The binding site on this hemerythrin-like domain-containing protein mixes hydrophobic and aromatic side chains with charged ones, spread over helices and loops. A binder has to cover the nonpolar surface while leaving the neighboring charges either a partner or access to water.

Target sequence: MVRISEAIKNDHRLLREYHDLVLNSPDTDSSTRWGNKFTWELARYAVAEELVVYPALEGFIDHGSIMADKDRREHQEIKEQLFKFQNMSAQDPEFRPTLEDIMDRLNRHISEEEDEDLASLESVIQEDESESLGKKFERTKMFVPTRAHPHAPKEPIFESVVSFMEAPLDRLEDMMRRFPEEREYAEAGIS

The starting design is a helical minibinder of 63 residues: ETEQQKAFYEIYSDFEKLAKKNGNKFTEEEFKKVYERLKKIAPDEEDLEIMIGIIKYFYKLLR

Predicted structure:
């Protein structure tokens, strides 16, 4: 069983690795496909933190709502930029500036979260509580169907995961090409 | 897990279609129908709570 802080730190590490793969890709097609993977994982991570971690801060930490609300604001800023990014390819002139803006915000969020929020949470909860949160976080990510979704009220951007699961067989091959192939993960050293 | 994801996504897709048809508003009866469907596919109470939480999260975004 994995503690909540370990589960989240692992996601933080993977998000940084996906970002680096976008930048270090050999061509615009590979860069776009790693960008799609980055978008997918960041969106799932953000929703899972908002559903699992931030309520835990509020429930376990004295004045934890101040901490959780700060994190929610940081997430909102990231999700707004991610919504723009998810509609781009590496050929777009705004692709890289938008990605770097996301990473600047994400890196600040990660630093504060790992050094303060997660440390505080782990200091007040028992091992079994931490492992329960970690399990809930991972299972929540597994079910999250969405890409980035700003608080725009008109129509949610429904996630390619849902489209993938409902797509006719002949479209699944095209959708699978939107993400890095298995050999690309292996070449990158990502399990 | 893939079978569980597929079952949940079918219910989520129906929820999404109904929300679009109803102008992003749900009645208590419509939510109860979604809940009953989730109860049938969730393997335990923890997964049911997770699935409900996700539905509620995205419903807040529709409003």
């Amino acid at each position: 069983m994995v503690r909540i802080s370990e589960a989240i730190k692992n996601d933080h590490r993977l998000l940084r690795e996906y970002h680096d793969l976008v930048l270090n890709s050999p061509d615009t097609d590979s860069s776009t496909r790693w960008g799609n993977k980055f978008t997918w994982e960041l969106a799932r991570y953000a929703v899972a933190e908002e559903l699992v971690v931030y309520p835990a801060l509020e429930g376990f930490i004295d004045h934890g709502s101040i901490m959780a609300d700060k994190d929610r604001r940081e997430h909102q800023e990231i999700k707004e930029q991610l919504f723009k990014f998810q509609n781009m390819s590496a050929q777009d002139p705004e692709f890289r500036p938008t990605l770097e803006d996301i990473m600047d915000r994400l890196n600040r969020h990660i630093s504060e979260e790992e050094d303060e929020d997660l440390a505080s949470l782990e200091s007040v909860i028992q091992e079994d509580e931490s492992e329960s949160l970690g399990k809930k976080f991972e299972r929540t990510k597994m079910f999250v169907p969405t890409r980035a979704h700003p608080h725009a009220p008109k129509e949610p951007i429904f996630e390619s995961v849902v489209s993938f699961m409902e797509a006719p067989l002949d479209r699944l091959e095209d959708m699978m090409r939107r993400f890095p192939e298995e050999r690309e993960y292996a070449e990158a050293g990502i399990s | 897990e893939t079978e569980q994801q597929k079952a949940f996504y079918e219910i989520y897709s129906d929820f999404e279609k109904l929300a679009k048809k109803n102008g992003n508003k749900f009645t208590e009866e419509e939510f109860k129908k979604v809940y009953e469907r989730l109860k049938k596919i969730a393997p335990d109470e923890e997964d049911l709570e997770i699935m409900i939480g996700i539905i509620k999260y995205f419903y807040k975004l529709l409003r």

All structures and outcomes here are computed predictions, and none has been measured. Each variant is made from, and compared with, the best design so far, called the reference.

The first variant combines I54R and L61Y. Binder Ile54, on helix 3, lies against target Thr140, Phe143 and Val144, and loop residue Leu61 rests on target His149. The variant is predicted to bind far less tightly than the reference and is dropped. No reliable bound arrangement emerges. Burying a charge at position 54 is a plausible cost, though the added bulk at 61 may contribute.

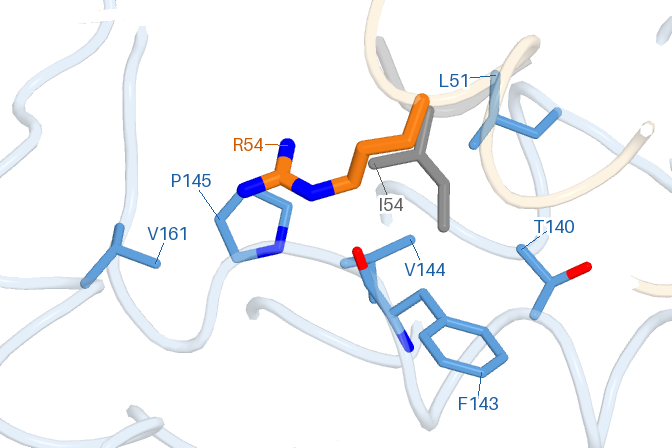
I54R near target Thr140, Phe143 and Val144, with the old side chain gray, the new one orange and target residues blue. In every panel, a dashed line is a polar contact in that particular model; a bond that most other predictions lack is treated as absent in the text.

E46I and D47E alter two acids on binder helix 3, which form salt bridges with target Lys135 and Arg139, respectively. In the modelled complex, this variant binds less favorably than the reference, which stays. Its placement is too uncertain to assign contacts. Isoleucine cannot pair with lysine, and the longer glutamate may meet the arginine poorly, but the effects cannot be separated.

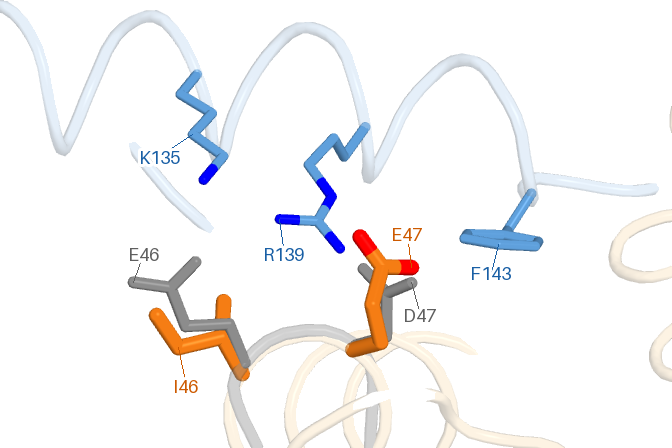
E46I and D47E laid onto the earlier pose, beside target Lys135, Arg139 and Phe143.

L61S puts a small polar side chain where binder Leu61 meets target His149. Predicted affinity holds steady, and the reference is kept. Ser61 only grazes target Val162, and the binder shifts, parting its Tyr9 from target Met165 and its Ser13 from target Glu166. The leucine contact therefore seems to contribute little.

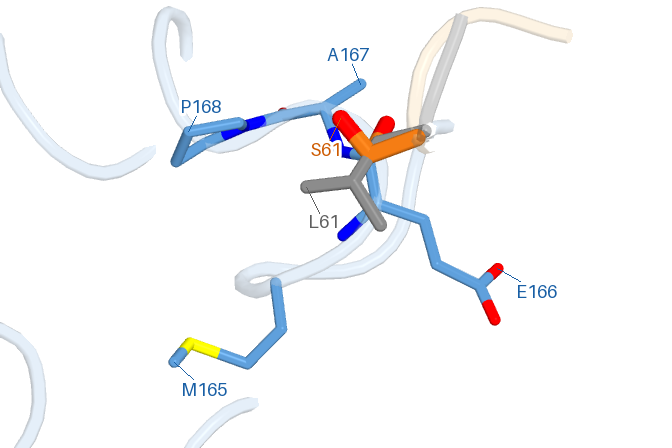
L61S near target Met165, Glu166 and Pro168, with the old binder laid onto the new pose.

D47Q removes the charge through which binder Asp47 pairs with target Arg139. Next to the reference, the variant is expected to bind about equally well, so Asp47 stays. Gln47 hydrogen-bonds to target Arg139 and lies against it and Phe143, while binder Tyr9, Ser13 and Glu16 lose contacts as the pose moves. A neutral polar partner can apparently stand in for the acid.

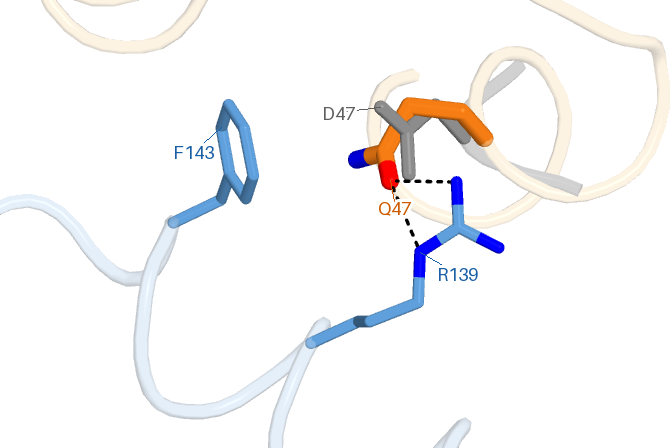
D47Q beside target Arg139 and Phe143.

E10K reverses a charge on binder helix 1, and F26L trims a loop residue. Neither original side chain touches the target consistently. In comparison to the reference, this binder shows a predicted gain in affinity, and both substitutions are carried forward. The new residues also lack steady target contacts, and in the adjusted pose binder Glu16 leaves target Phe158. The contacts do not explain the gain.

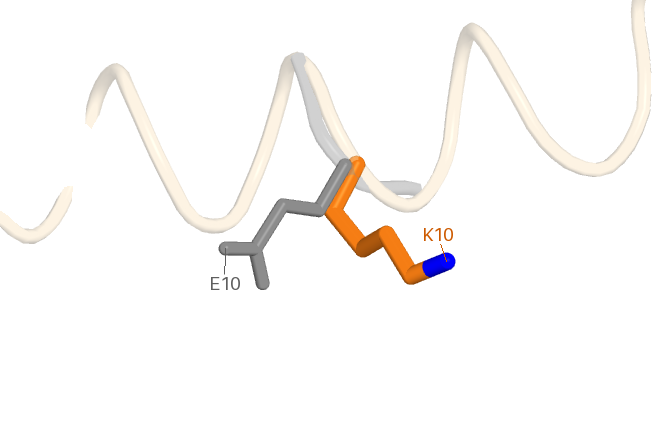
E10K, with no target residue close enough to draw.

F8D and E16V both fall on binder helix 1, where Phe8 leans on target Phe143 and Glu16 now has no regular partner. The variant looks like a far worse binder than the reference in prediction and is set aside. It has no dependable pose. Trading an aromatic contact for a carboxylate beside a nonpolar ring is probably costly, and valine may also weaken the helix.

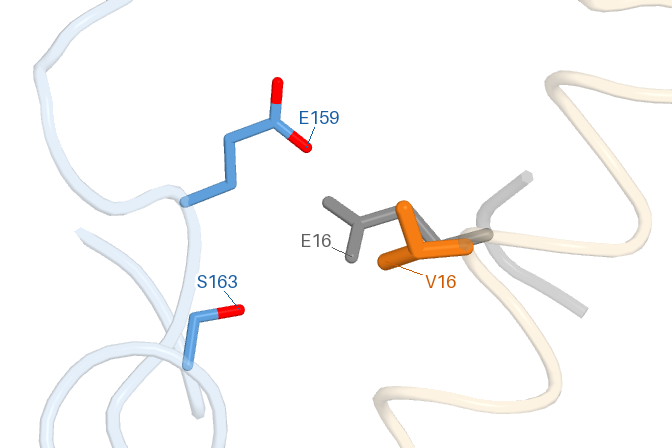
E16V laid onto the earlier pose, near target Glu159 and Ser163.

F8I changes the same neighbor of target Phe143, together with Y57F. Binder Tyr57 lies against target Val47, Glu50 and Leu51 and hydrogen-bonds to target Glu50 and Lys79. The variant is computed to bind far less tightly than the reference and is not kept. Both new residues retain their packing partners, but the hydrogen bonds from position 57 vanish. The binder also shifts, gaining contacts with target Phe143 and losing the bond from its Tyr9 to the backbone of target Met142. The missing hydroxyl is a likely cause, although Ile8 may share responsibility.

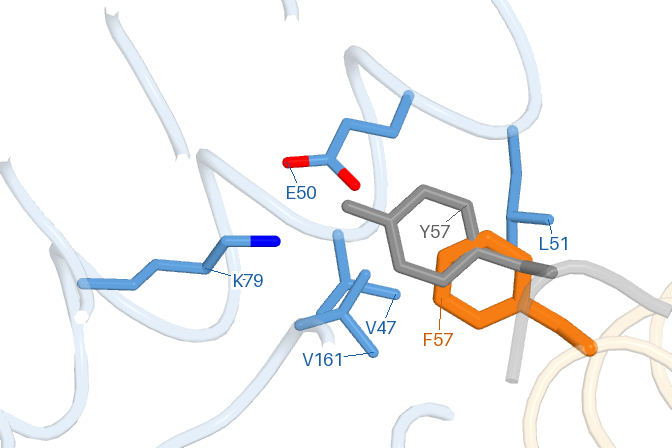
Y57F among target Val47, Glu50, Leu51 and Lys79.

Y12R and Y57R replace two binder tyrosines: Tyr12, which touches target Pro145 and Ser160, and Tyr57, which links target Glu50 and Lys79. In the modelled complex, binding is far less favorable, and the reference stands. Arg12 hydrogen-bonds to the backbone of target Pro156. Arg57 forms a salt bridge with target Glu50 but sits near the positive Lys79. Repulsion and lost aromatic packing may outweigh the new polar contacts.

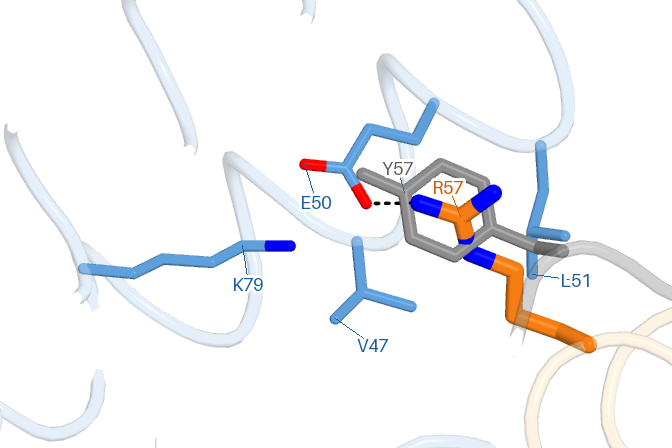
Y57R among target Val47, Glu50, Leu51 and Lys79.

F8L and E49R alter binder Phe8, on target Phe143, and binder Glu49, which in this reference pairs with target Lys136. Predicted affinity declines sharply, and neither substitution is kept. Leu8 still reaches target Phe143, but Arg49 has no steady partner and the binder adopts a different pose. Either the lost ring or the broken salt bridge could be responsible.

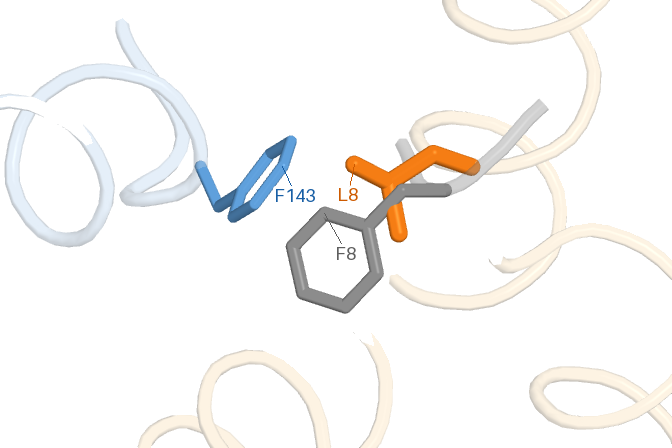
F8L beside target Phe143, with the old binder laid onto the new pose.

E28D shortens an acid on binder helix 2 that makes no lasting target contact. Next to the reference, the variant is predicted to bind about equally well and is not adopted. Asp28 likewise stays clear of the target, although a shift brings binder Phe58 onto target Val144. The result fits a conservative change outside the interface.

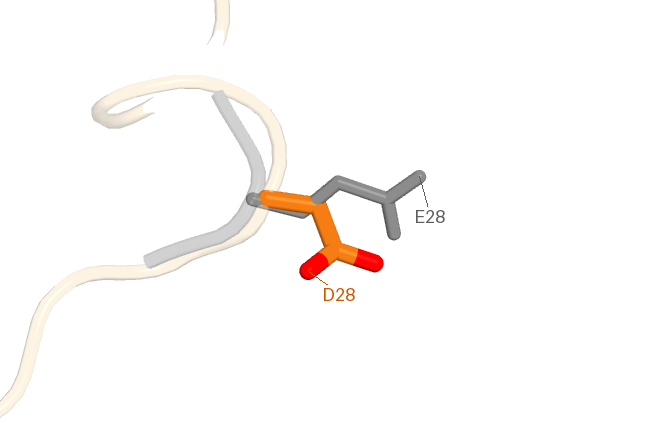
E28D, with the old binder laid onto the new pose and no target residue near enough to draw.

Y12V shrinks the binder residue touching target Pro145 and Ser160, while I54Y enlarges the one against target Thr140, Phe143 and Val144. Compared with the reference, the variant shows a large loss of computed affinity and is discarded. Its position on the target is unresolved. Tyrosine may be too large or polar for the space that isoleucine fills, though Val12 could also matter.

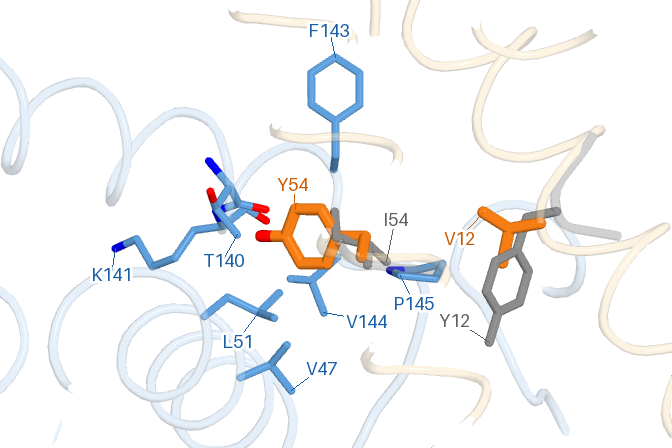
I54Y and Y12V laid onto the earlier pose, with target Thr140, Phe143, Val144 and Pro145.

S13D adds a charge on helix 1, where binder Ser13 only brushes target Val162. In prediction it looks like neither a better nor a worse binder, and the reference is unchanged. The pose moves and Asp13 finds no steady partner, so its charge probably stays in water at little cost.

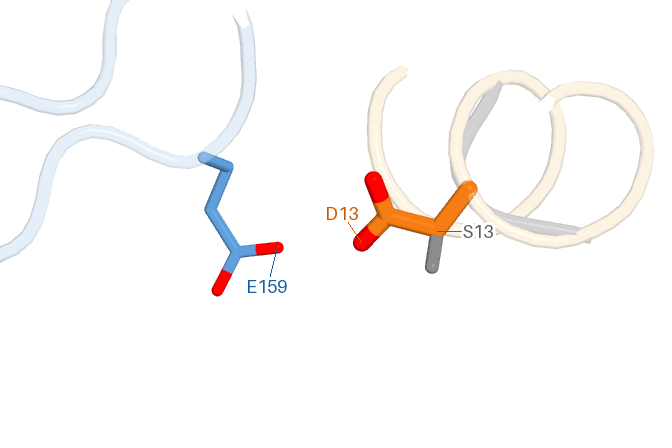
S13D near target Glu159, with the old binder laid onto the new pose.

Q5H comes with Y57M. Binder Gln5 touches target Met142 and Phe143 and hydrogen-bonds to the Met142 backbone, while binder Tyr57 bonds to target Glu50 and Lys79. The variant is predicted to bind far less tightly than the reference and is dropped. His5 keeps the packing, and Met57 touches target Val47, Leu51 and Phe164, but neither retains the hydrogen bonds. Contacts gained elsewhere, including a salt bridge from binder Glu1 to target Arg139, apparently cannot make up for them.

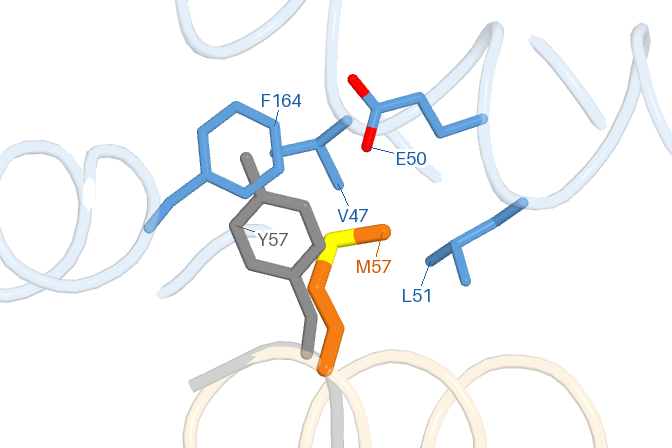
Y57M near target Val47, Glu50, Leu51 and Phe164, with the old binder laid onto the new pose.

M51I branches the binder side chain at Met51, which rests on target Phe143, and Y57E puts an acid in place of the tyrosine bonded to target Glu50 and Lys79. Modelled binding is far less favorable than for the reference, which is retained. No trustworthy pose results. Glu57 would lack the ring and might be repelled by target Glu50, while the effect of Ile51 is unknown.

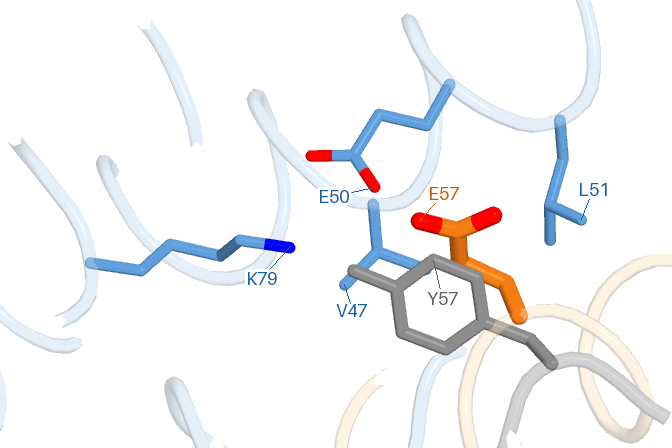
Y57E laid onto the earlier pose, among target Val47, Glu50, Leu51 and Lys79.

Q4E and Y12F both lie on binder helix 1. Gln4 hydrogen-bonds to target Arg139 and touches Phe143, and Tyr12 meets target Pro145 and Ser160. Predicted affinity improves, and this variant becomes the reference. Glu4 forms a salt bridge with target Arg139 and still touches Phe143, whereas Phe12 has no consistent contact in the shifted pose. The new charge pair is an appealing explanation, but neither substitution is tested alone.

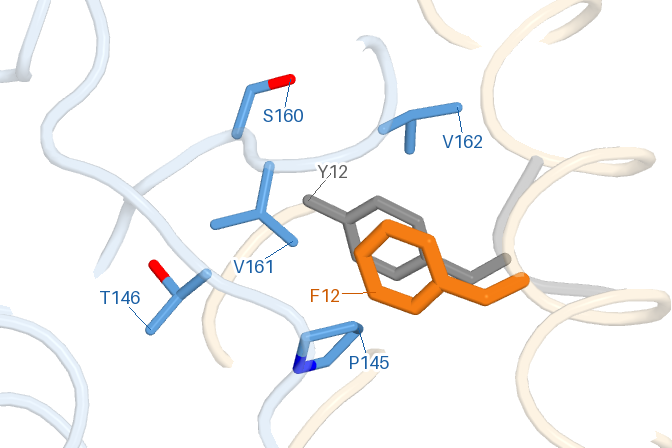
Y12F near target Pro145, Ser160 and Val161.

K20N changes binder Lys20, which now lacks a steady target contact, and I50E changes binder Ile50, which lies along target Lys136, Arg139 and Thr140. Next to the reference, the variant is expected to bind far worse and is rejected. Asn20 skims target Glu166. Binder Glu50 pairs with target Arg139 but gives up Lys136 and Thr140, suggesting that nonpolar packing is worth more here than another salt bridge.

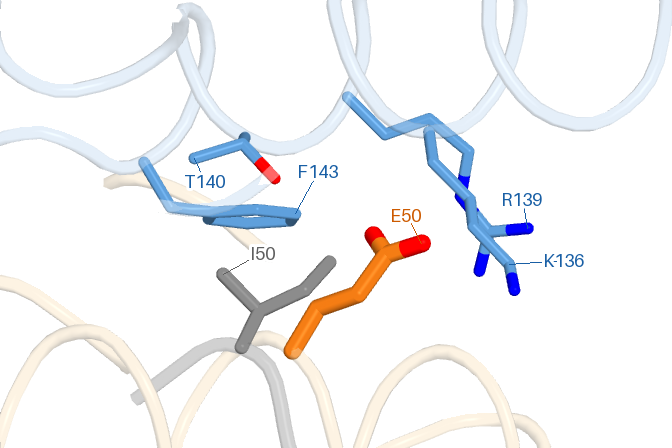
I50E beside target Lys136, Arg139, Thr140 and Phe143.

Y9F removes the hydroxyl from binder Tyr9, which hydrogen-bonds to the backbone of target Met142 and lies against Phe143 and Pro145. In comparison to the reference, the variant shows a gain in predicted affinity and takes its place. Phe9 contacts target Phe143, Val144, Pro145 and His149, and binder Phe58 regains target Pro145. Without a hydroxyl to satisfy, the ring probably settles more fully against this largely nonpolar stretch.

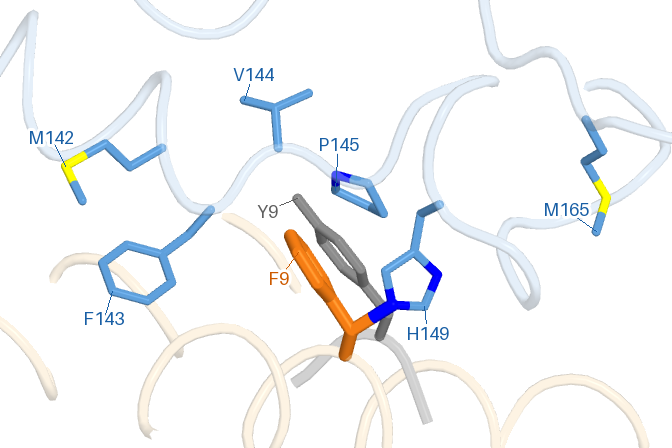
Y9F among target Met142, Phe143, Val144, Pro145 and His149.

F12M and S13Q alter adjacent binder residues. In this reference Phe12 rests on target Pro145, and Ser13 just reaches target His151. The modelled variant looks like a worse binder than the reference and is not kept. Met12 makes only glancing contact with target Pro145 and Met165, while Gln13 meets target Leu169. Weaker packing at position 12 may be the cause, though the glutamine cannot be excluded.

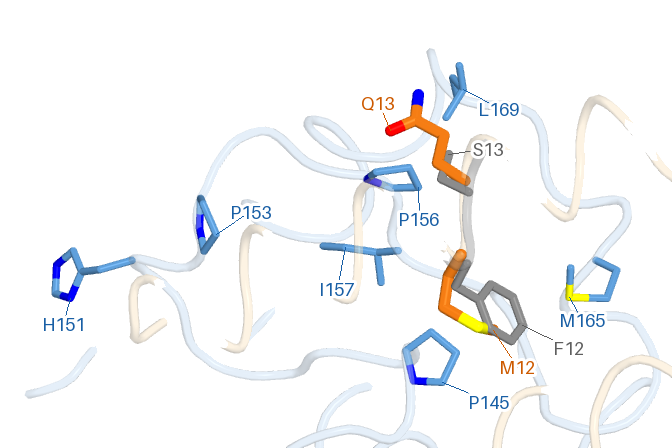
F12M and S13Q near target Pro145, His151, Met165 and Leu169.

The best design overall carries Q4E, Y9F, E10K, Y12F and F26L. It is predicted to bind far better than the starting design, with a confidently modelled interface.

Final sequence: ETEEQKAFFKIFSDFEKLAKKNGNKLTEEEFKKVYERLKKIAPDEEDLEIMIGIIKYFYKLLR

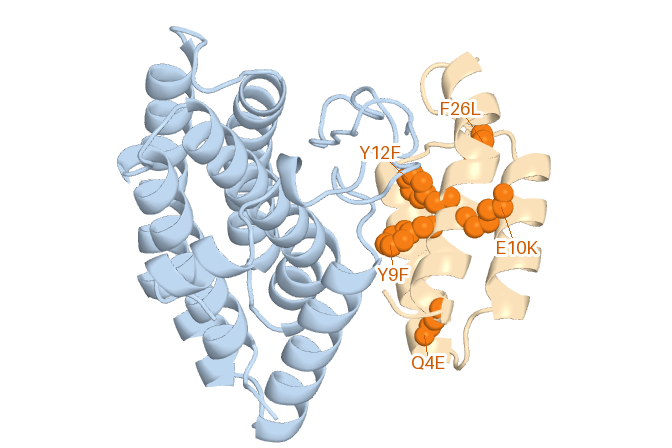
The final complex, with the target pale blue, the binder pale orange and side chains that differ from the start as orange spheres.

The predictions favor a binder whose helices 1 and 3 enclose target Phe143 with nonpolar side chains: Phe8, Phe9, Met51 and Ile54. Binder Phe12 and Phe58 extend that cover to target Pro145, with Phe58 also reaching target Ile157, Phe158 and Val161. The preference for phenylalanine over tyrosine at binder position 9 is the only gain traced to a single substitution. Binder position 50 appears to suit a hydrophobic residue despite its basic neighbors on the target.

Around this core, the predictions favor well-placed polar groups. Binder Glu4 and Asp47 pair with target Arg139, although glutamine serves about as well at 47, and binder Gln5 bonds to the backbone of target Met142. Tyrosine seems best at binder position 57, offering a ring to target Val47 and Leu51 and a hydroxyl to target Glu50 and Lys79. Every variant replacing it fares far worse, though each carries a second substitution.

With the same caution about paired substitutions, the predictions argue against losing the binder's ring at 8 or 12, placing a charge at 50, or putting a charged or bulky residue at 54. Binder positions 13, 28 and 61 each tolerate the single substitution tried and appear to offer more freedom.